The surface this nanobody covers joins helices, short strands and loops on its target, a DNA-binding MarR family transcriptional regulator from Cellulomonas. Alanines and a glycine leave room for close packing, several acidic side chains offer charged partners, and a strand presents backbone for hydrogen bonding.

Target sequence: MPTPSLASELRVAVGRASRRIRAERGEAGLPDNQFSVLLWIEKRGPLTPGQLAELERIQPPSMTRTVNCLAEDGLVSKAAHPTDGRAVVVSLTAAGKAEITETRRRRDTWLAVRLENLTADEQAHLAAATEILRRLADS

Starting nanobody: QLQLVESGGGLVQAGGSLRLSCTASGSTLAMGWFRQGPGKEREFVAYITRKKGRKYYADSVKGRFTISRDNAKNTLYLQMNSLKSEDTAVYYCAAEYYVGGLTEEVWGKGTRVTVSS

The two are predicted to dock like this:
Amino acid sequence: MPTPSLASELRVAVGRASRRIRAERGEAGLPDNQFSVLLWIEKRGPLTPGQLAELERIQPPSMTRTVNCLAEDGLVSKAAHPTDGRAVVVSLTAAGKAEITETRRRRDTWLAVRLENLTADEQAHLAAATEILRRLADS
Amino acid sequence: QLQLVESGGGLVQAGGSLRLSCTASGSTLAMGWFRQGPGKEREFVAYITRKKGRKYYADSVKGRFTISRDNAKNTLYLQMNSLKSEDTAVYYCAAEYYVGGLTEEVWGKGTRVTVSS
């Protein structure tokens, strides 16, 4: 009797869980691509639109439009690059930090509610699995 | 240089309400309120975007405070209900605005709110 491989089952389960978690959005309801820009800046510090375009693997004009939308909403700020007067550096504002915090809180809350419906053993298995998944993602 | 002027602070009993205002001398992007209590660091309270009017609140004030803005009057508001002693602070208005294709941040001088028990 053939059984689905662990690799196949894990890929499907992790993919579905990830998509469902990402469906929980902050107060602004930012599209995934806009929220991703905020996360890059949080992780790496201030970045140019060109650097952001490379990280997101999109064309520079598309990233410029995304950055301008975020700036118009006050979620990022645009300052002159310290050594290249023609370049712009993009940083998080207080509102941008708040959007990240709210989004993470909503995602964690969604998951925490569902974890409470599990048995103690199931929670322990997930805790162990989380550590294993972290190692797999880092390799 | 853009200027922000806050008003509406004062002394209020716990459970009471106050409405803060902040008038900008020109057009702004997003605007918000921050506060600094005695011996504490300045903390985020609420923020509102210009175009879509999206609102953000600190957990400590959700359900009690309402931020709004009137773009025609360049004015930001904070309606504070069900006030608690821990809401005692100097409240600062902050705004983002364009200067030469870049964004700049500006702060008001603050308005004091004291909540007595």

All structures and binding outcomes here are computed predictions, not measurements. Residues are numbered sequentially along each chain, without an antibody numbering scheme, and belong to the binder unless marked as the target's. Each candidate is made from the reference, the best design so far, and compared with it.

The first candidate is Y47E/R54K. In the starting design, Y47 rests against target A95, while R54 forms a salt bridge with target D73 and lies against target A28, hydrogen bonding to its backbone. Would you call this a gain or a loss for binding? Seemingly a loss, by prediction. The binder can no longer be placed reliably, so there are no new contacts to read. An added acid near an acidic surface may hurt, as may losing arginine's branched hydrogen bonding group, but the two effects cannot be separated.

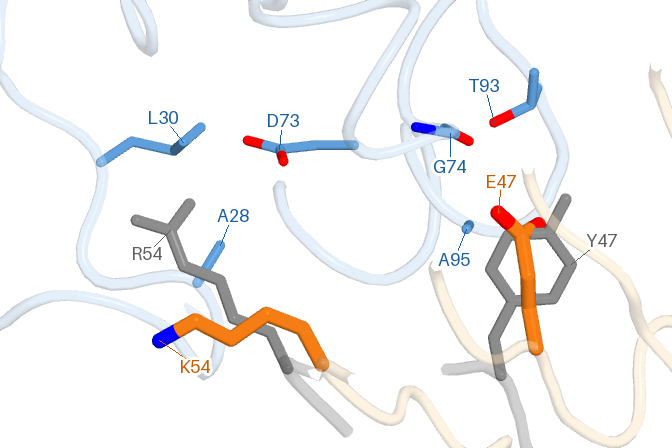
Y47E/R54K, with old side chains in gray, new ones in orange, and target residues including A28, D73 and A95 in blue. Only one of the repeated predictions is pictured each time, with dashes for its possible hydrogen bonds; the description keeps to bonds found in a majority of the models.

Y98S/E105Q changes two residues in the third binding loop, CDR3. Y98 leans on target E72, and E105 has no lasting contact. Is this a worse binder than the reference? No, it is predicted to bind better, and it becomes the reference. Neither S98 nor Q105 keeps hold of the target, so the contacts do not explain the gain. Shedding a bulky ring or a negative charge could each help near this acidic site.

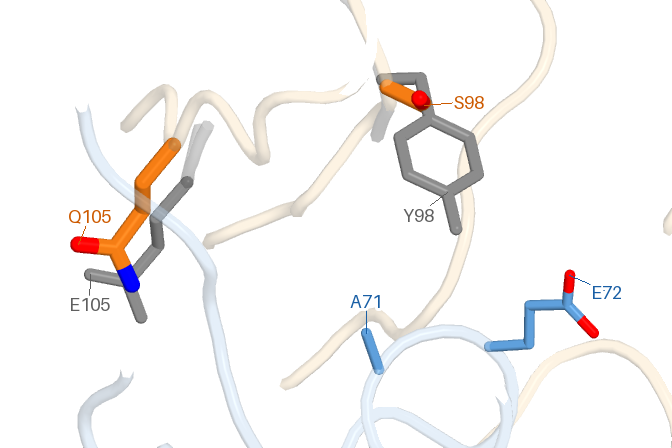
Y98S/E105Q, shown with target A71 and E72.

K55I/S98A replaces a lysine that only grazes target E27 and a serine with no stable partner on the target. Does it raise, lower or preserve binding? It raises predicted binding greatly, and both edits are carried forward. I55 still only grazes target E27, and A98 makes no lasting contact. The benefit may lie in how the binder holds its own shape, though neither edit can take the credit alone.

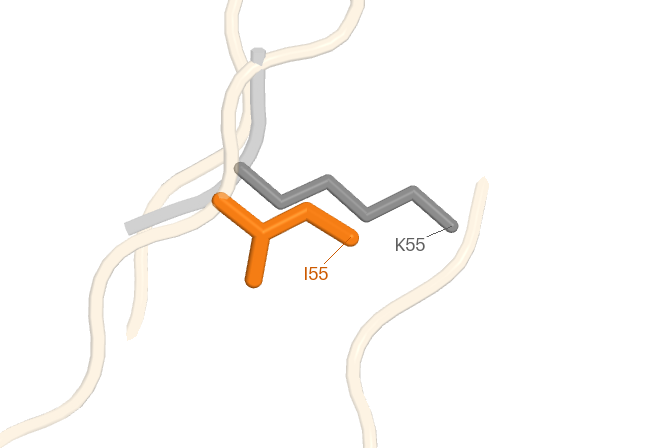
The K55I edit, with no target residue near enough to draw.

A30G/Y47S shortens two side chains. In the current reference, A30 brushes target G74 and Y47 sits against target A94. Which direction does binding move? Sharply downward, in the prediction. G30 loses steady contact and S47 only skims target A95, although L102 picks up target V88. Small target residues probably need the binder to supply the bulk that closes the gap, and both edits take some away.

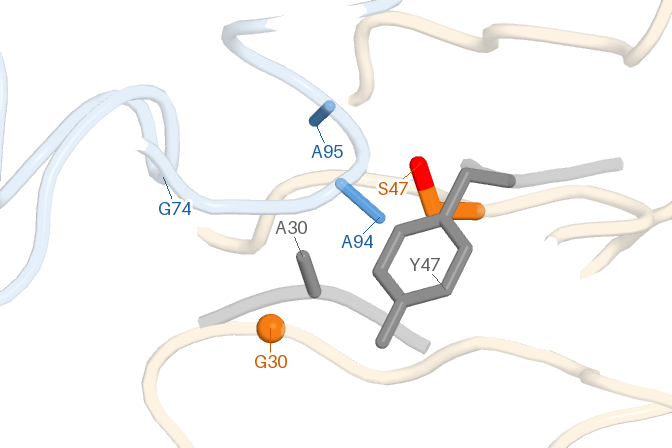
A30G/Y47S beside target G74, A94 and A95.

I55T/V99I alters I55, in faint contact with target E27, and V99, which has no regular contact. Is binding worse or better? It is modelled as much worse. T55 touches target E27 just as faintly and I99 finds no partner, so the contacts offer no explanation. A more polar residue at 55 or a larger one at 99 might disturb the binder's own packing.

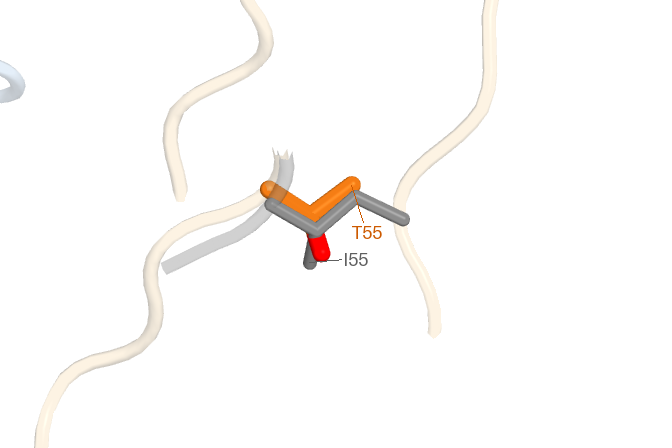
The I55T edit, with no target residue within drawing range.

I55Y/Y56A moves a tyrosine one place along the chain. I55 grazes target E27, whereas Y56 lies across target E27, A95, A98 and E99 and hydrogen bonds to that last glutamate. In your view, is this a gain or a loss? Seemingly a large loss in predicted binding. The binder shifts, with Y55 lightly touching target A28, E99 and R106, and A56 meeting target A98 and E102. L29, A30 and Y47 gain packing around target E72 to L75, but F44 and Y47 leave target A94, and R54 leaves target E27. A ring next door apparently cannot stand in for the one at 56.

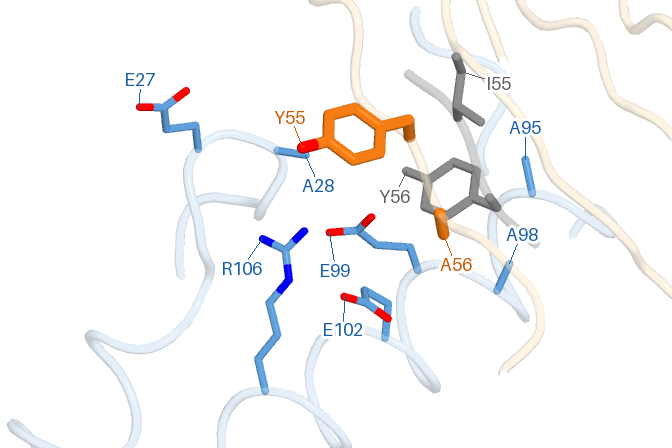
I55Y/Y56A among target E27, A28, A95, A98, E99, E102 and R106.

Y47F removes only the hydroxyl from the ring that rests on target A94. Does this candidate bind worse than the reference? Yes, it is predicted to bind far worse. F47 settles against target A95 instead, and L102 loses its packing on target K78. No hydrogen bond from this hydroxyl to the target is seen, so its role may be to position the ring or support the binder's own structure.

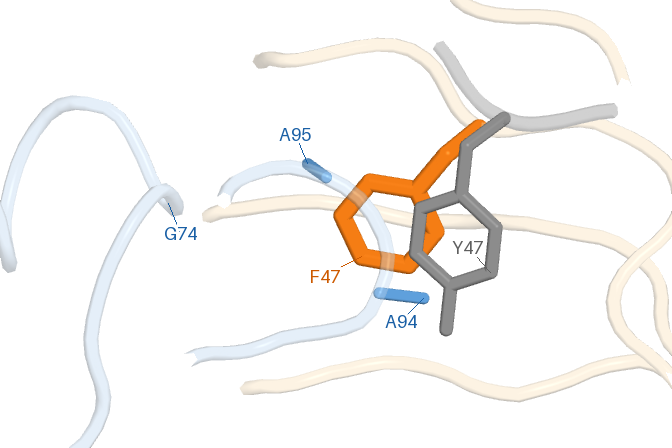
Y47F with target G74, A94 and A95.

Y56M puts a flexible chain in place of the ring that spans target E27, A95, A98 and E99. Does it raise, lower or preserve binding? It lowers computed binding steeply. M56 reaches target E27, A98, E99 and E102, but the hydrogen bond is gone. Although A30 and Y47 gain packing on target G74 and L75, F44 and Y47 leave target A94, R54 leaves target E27, and D59 nears the like charge of target E102. As with alanine here, the likely lesson is that tyrosine's ring and hydroxyl help seat the whole binder.

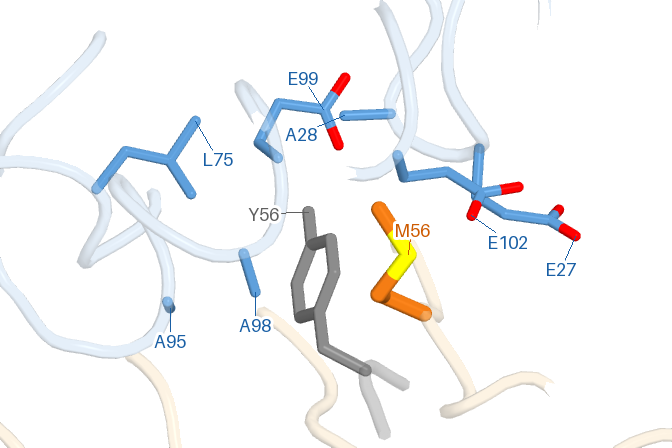
Y56M among target residues including E27, A95, A98, E99 and E102.

T49V swaps a hydroxyl for a methyl on a residue lightly touching target D73 and A95. Which way does binding move? Far downward, as modelled. V49 keeps those light contacts and adds one with target G74. K51 gains a salt bridge to target D73, while R54 loses its hydrogen bond to the backbone of target A28. Because threonine and valine are similar in shape, polarity beside the target's aspartate is probably what matters.

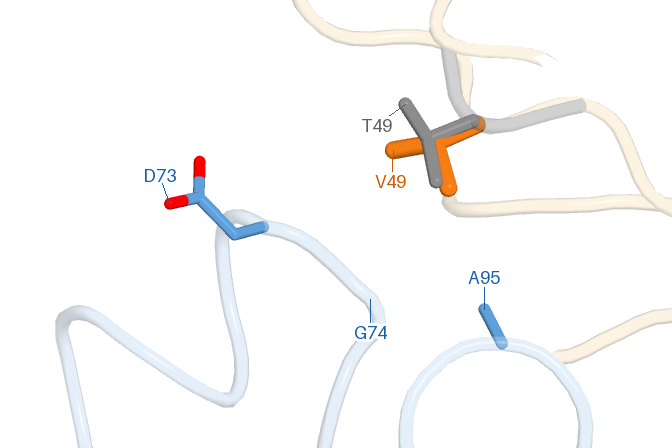
T49V next to target D73, G74 and A95.

I55L moves the branch point of the side chain that grazes target E27. Is binding worse or better? Better, by prediction, and this candidate becomes the reference. The backbone of L55 now hydrogen bonds to target E27. Leucine branches farther from the main chain than isoleucine or threonine does, which may let the backbone settle into position for that bond.

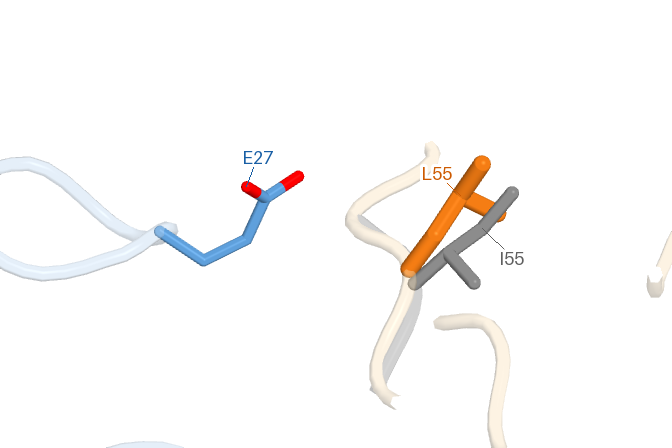
I55L alongside target E27.

L55I/E96R restores isoleucine where the L55 backbone bonds to target E27, and reverses the charge of E96, which lies against target T93. Would you judge it a gain or a loss? Seemingly a heavy loss in modelled binding. R96 still meets target T93, but the bond at 55 disappears, along with the packing of R54 on target E27 and T103 on target S77. Y47 slides from target A94 to A95, while T49 and Y56 gain packing on target D73 and L75. Undoing the leucine probably explains part of the drop, and its size suggests that arginine adds a cost.

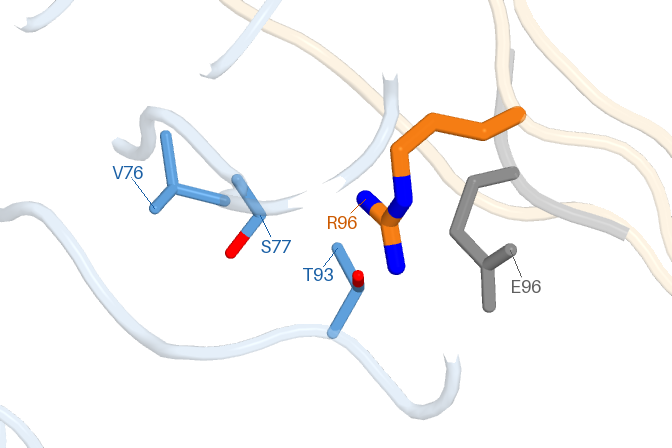
The E96R edit with target V76, S77 and T93.

A30G, now on its own, removes the methyl from the residue that brushes target G74. Is this binder worse than the reference? Yes, it is expected to bind much worse. G30 has no lasting contact, L55 loses its bond to target E27, and Y47, T49 and Y56 rearrange as in the previous candidate. Glycine may leave a gap or loosen the loop. Either way, this edit is costly even without Y47S.

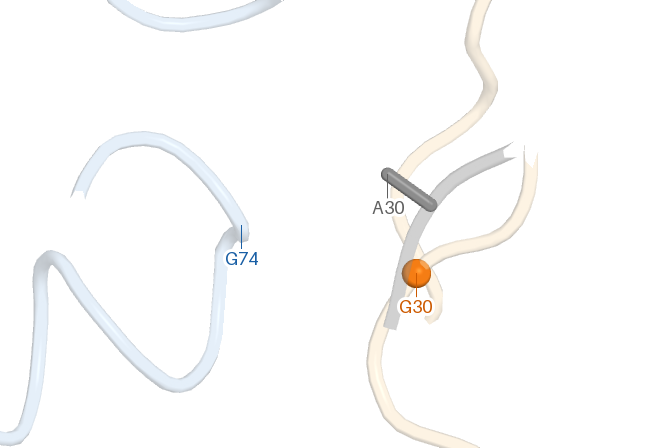
A30G opposite target G74.

L29W enlarges a residue of the first binding loop that rests on target E72. Does it raise, lower or preserve binding? It lowers predicted binding markedly. W29 covers both target A71 and E72, yet Y47 again moves to target A95 and L55 loses its backbone bond. The large ring may buy its extra contact by nudging the rest of the interface out of place.

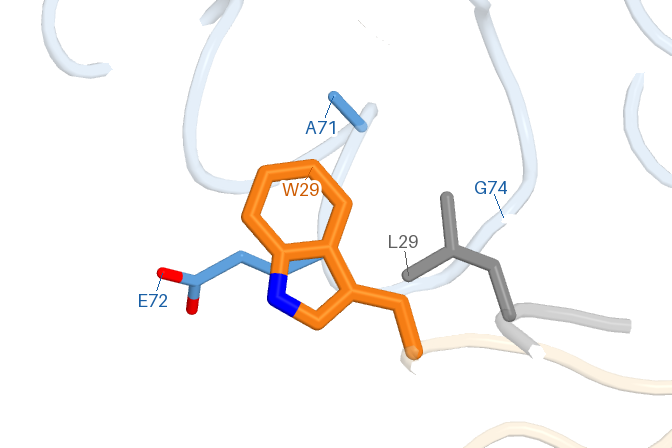
L29W with target A71, E72 and G74.

T103Q lengthens a CDR3 residue that sits against target S77 and hydrogen bonds to the backbone of target K78, partly through its own backbone. In which direction does binding go? Steeply downward, in the computation. Q103 keeps all these interactions, so its own contacts do not explain the result. Elsewhere, Y47 gains target A95 and L102 gains target V88, while L55 loses its bond to target E27. The longer side chain may subtly change how the binder sits.

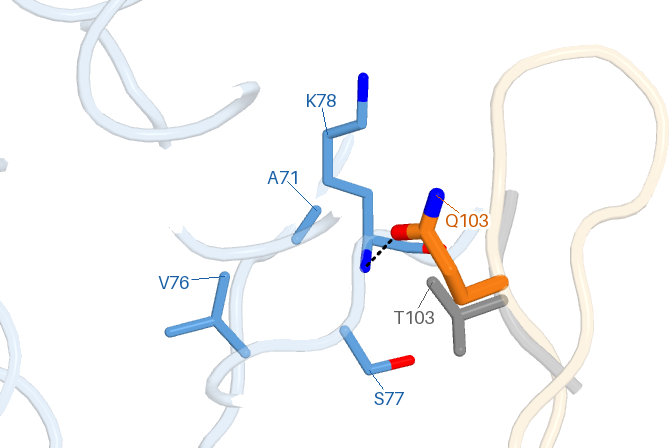
T103Q beside target A71, V76, S77 and K78.

E96L replaces the acid lying against target T93 with a nonpolar side chain. Is binding worse or better? It is predicted to be far worse. L96 only skims target G74, V76, S77 and T93. Y47, T49 and Y56 gain packing, but the L55 backbone bond is lost again. Together with the arginine candidate, this suggests that glutamate's shape or charge helps organize this part of the interface.

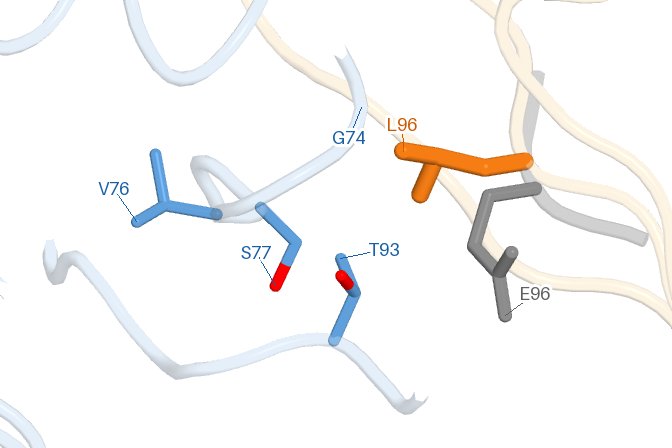
E96L with target G74, V76, S77 and T93.

The best design overall is the I55L candidate, which differs from the start by K55L/Y98A/E105Q. It is predicted to bind far better than the start, and its interface is modelled with confidence.

Its sequence: QLQLVESGGGLVQAGGSLRLSCTASGSTLAMGWFRQGPGKEREFVAYITRKKGRLYYADSVKGRFTISRDNAKNTLYLQMNSLKSEDTAVYYCAAEYAVGGLTEQVWGKGTRVTVSS

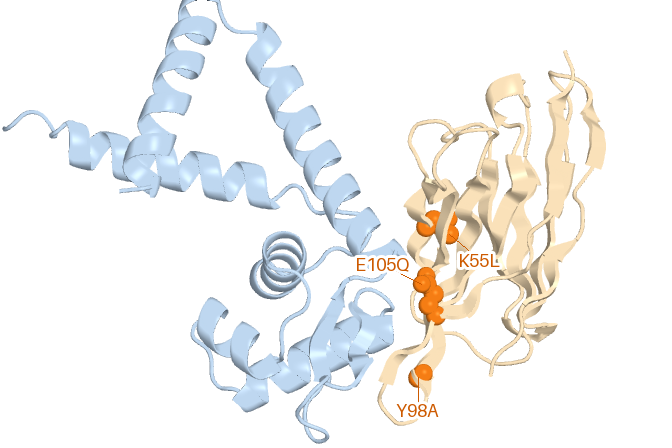
The final complex, with the target in pale blue, the binder in pale orange, and side chains that differ from the start as orange spheres.

Against this target, the predictions favor tyrosines at binder positions 47 and 56. Y47 joins F34 and F44 over target A94, while Y56 spans the neighboring helix surface and bonds to target E99. Around them, the basic residues K51, R54 and K62 pair with target E72, D73 and E102, although none is tested alone. G101, L102 and T103 hold the target strand around K78 through backbone hydrogen bonds and packing.

The predictions also favor leucine at 55, whose backbone reaches target E27, along with leucine at 29, alanine at 30, threonine at 49 and 103, and glutamate at 96. A small residue at 98 and a neutral one at 105 accompany gains, but only in paired edits. What the predictions disfavor is trimming either tyrosine or A30, adding bulk at 29 or 103, and making 49 or 96 nonpolar, even when the new side chain touches more of the target.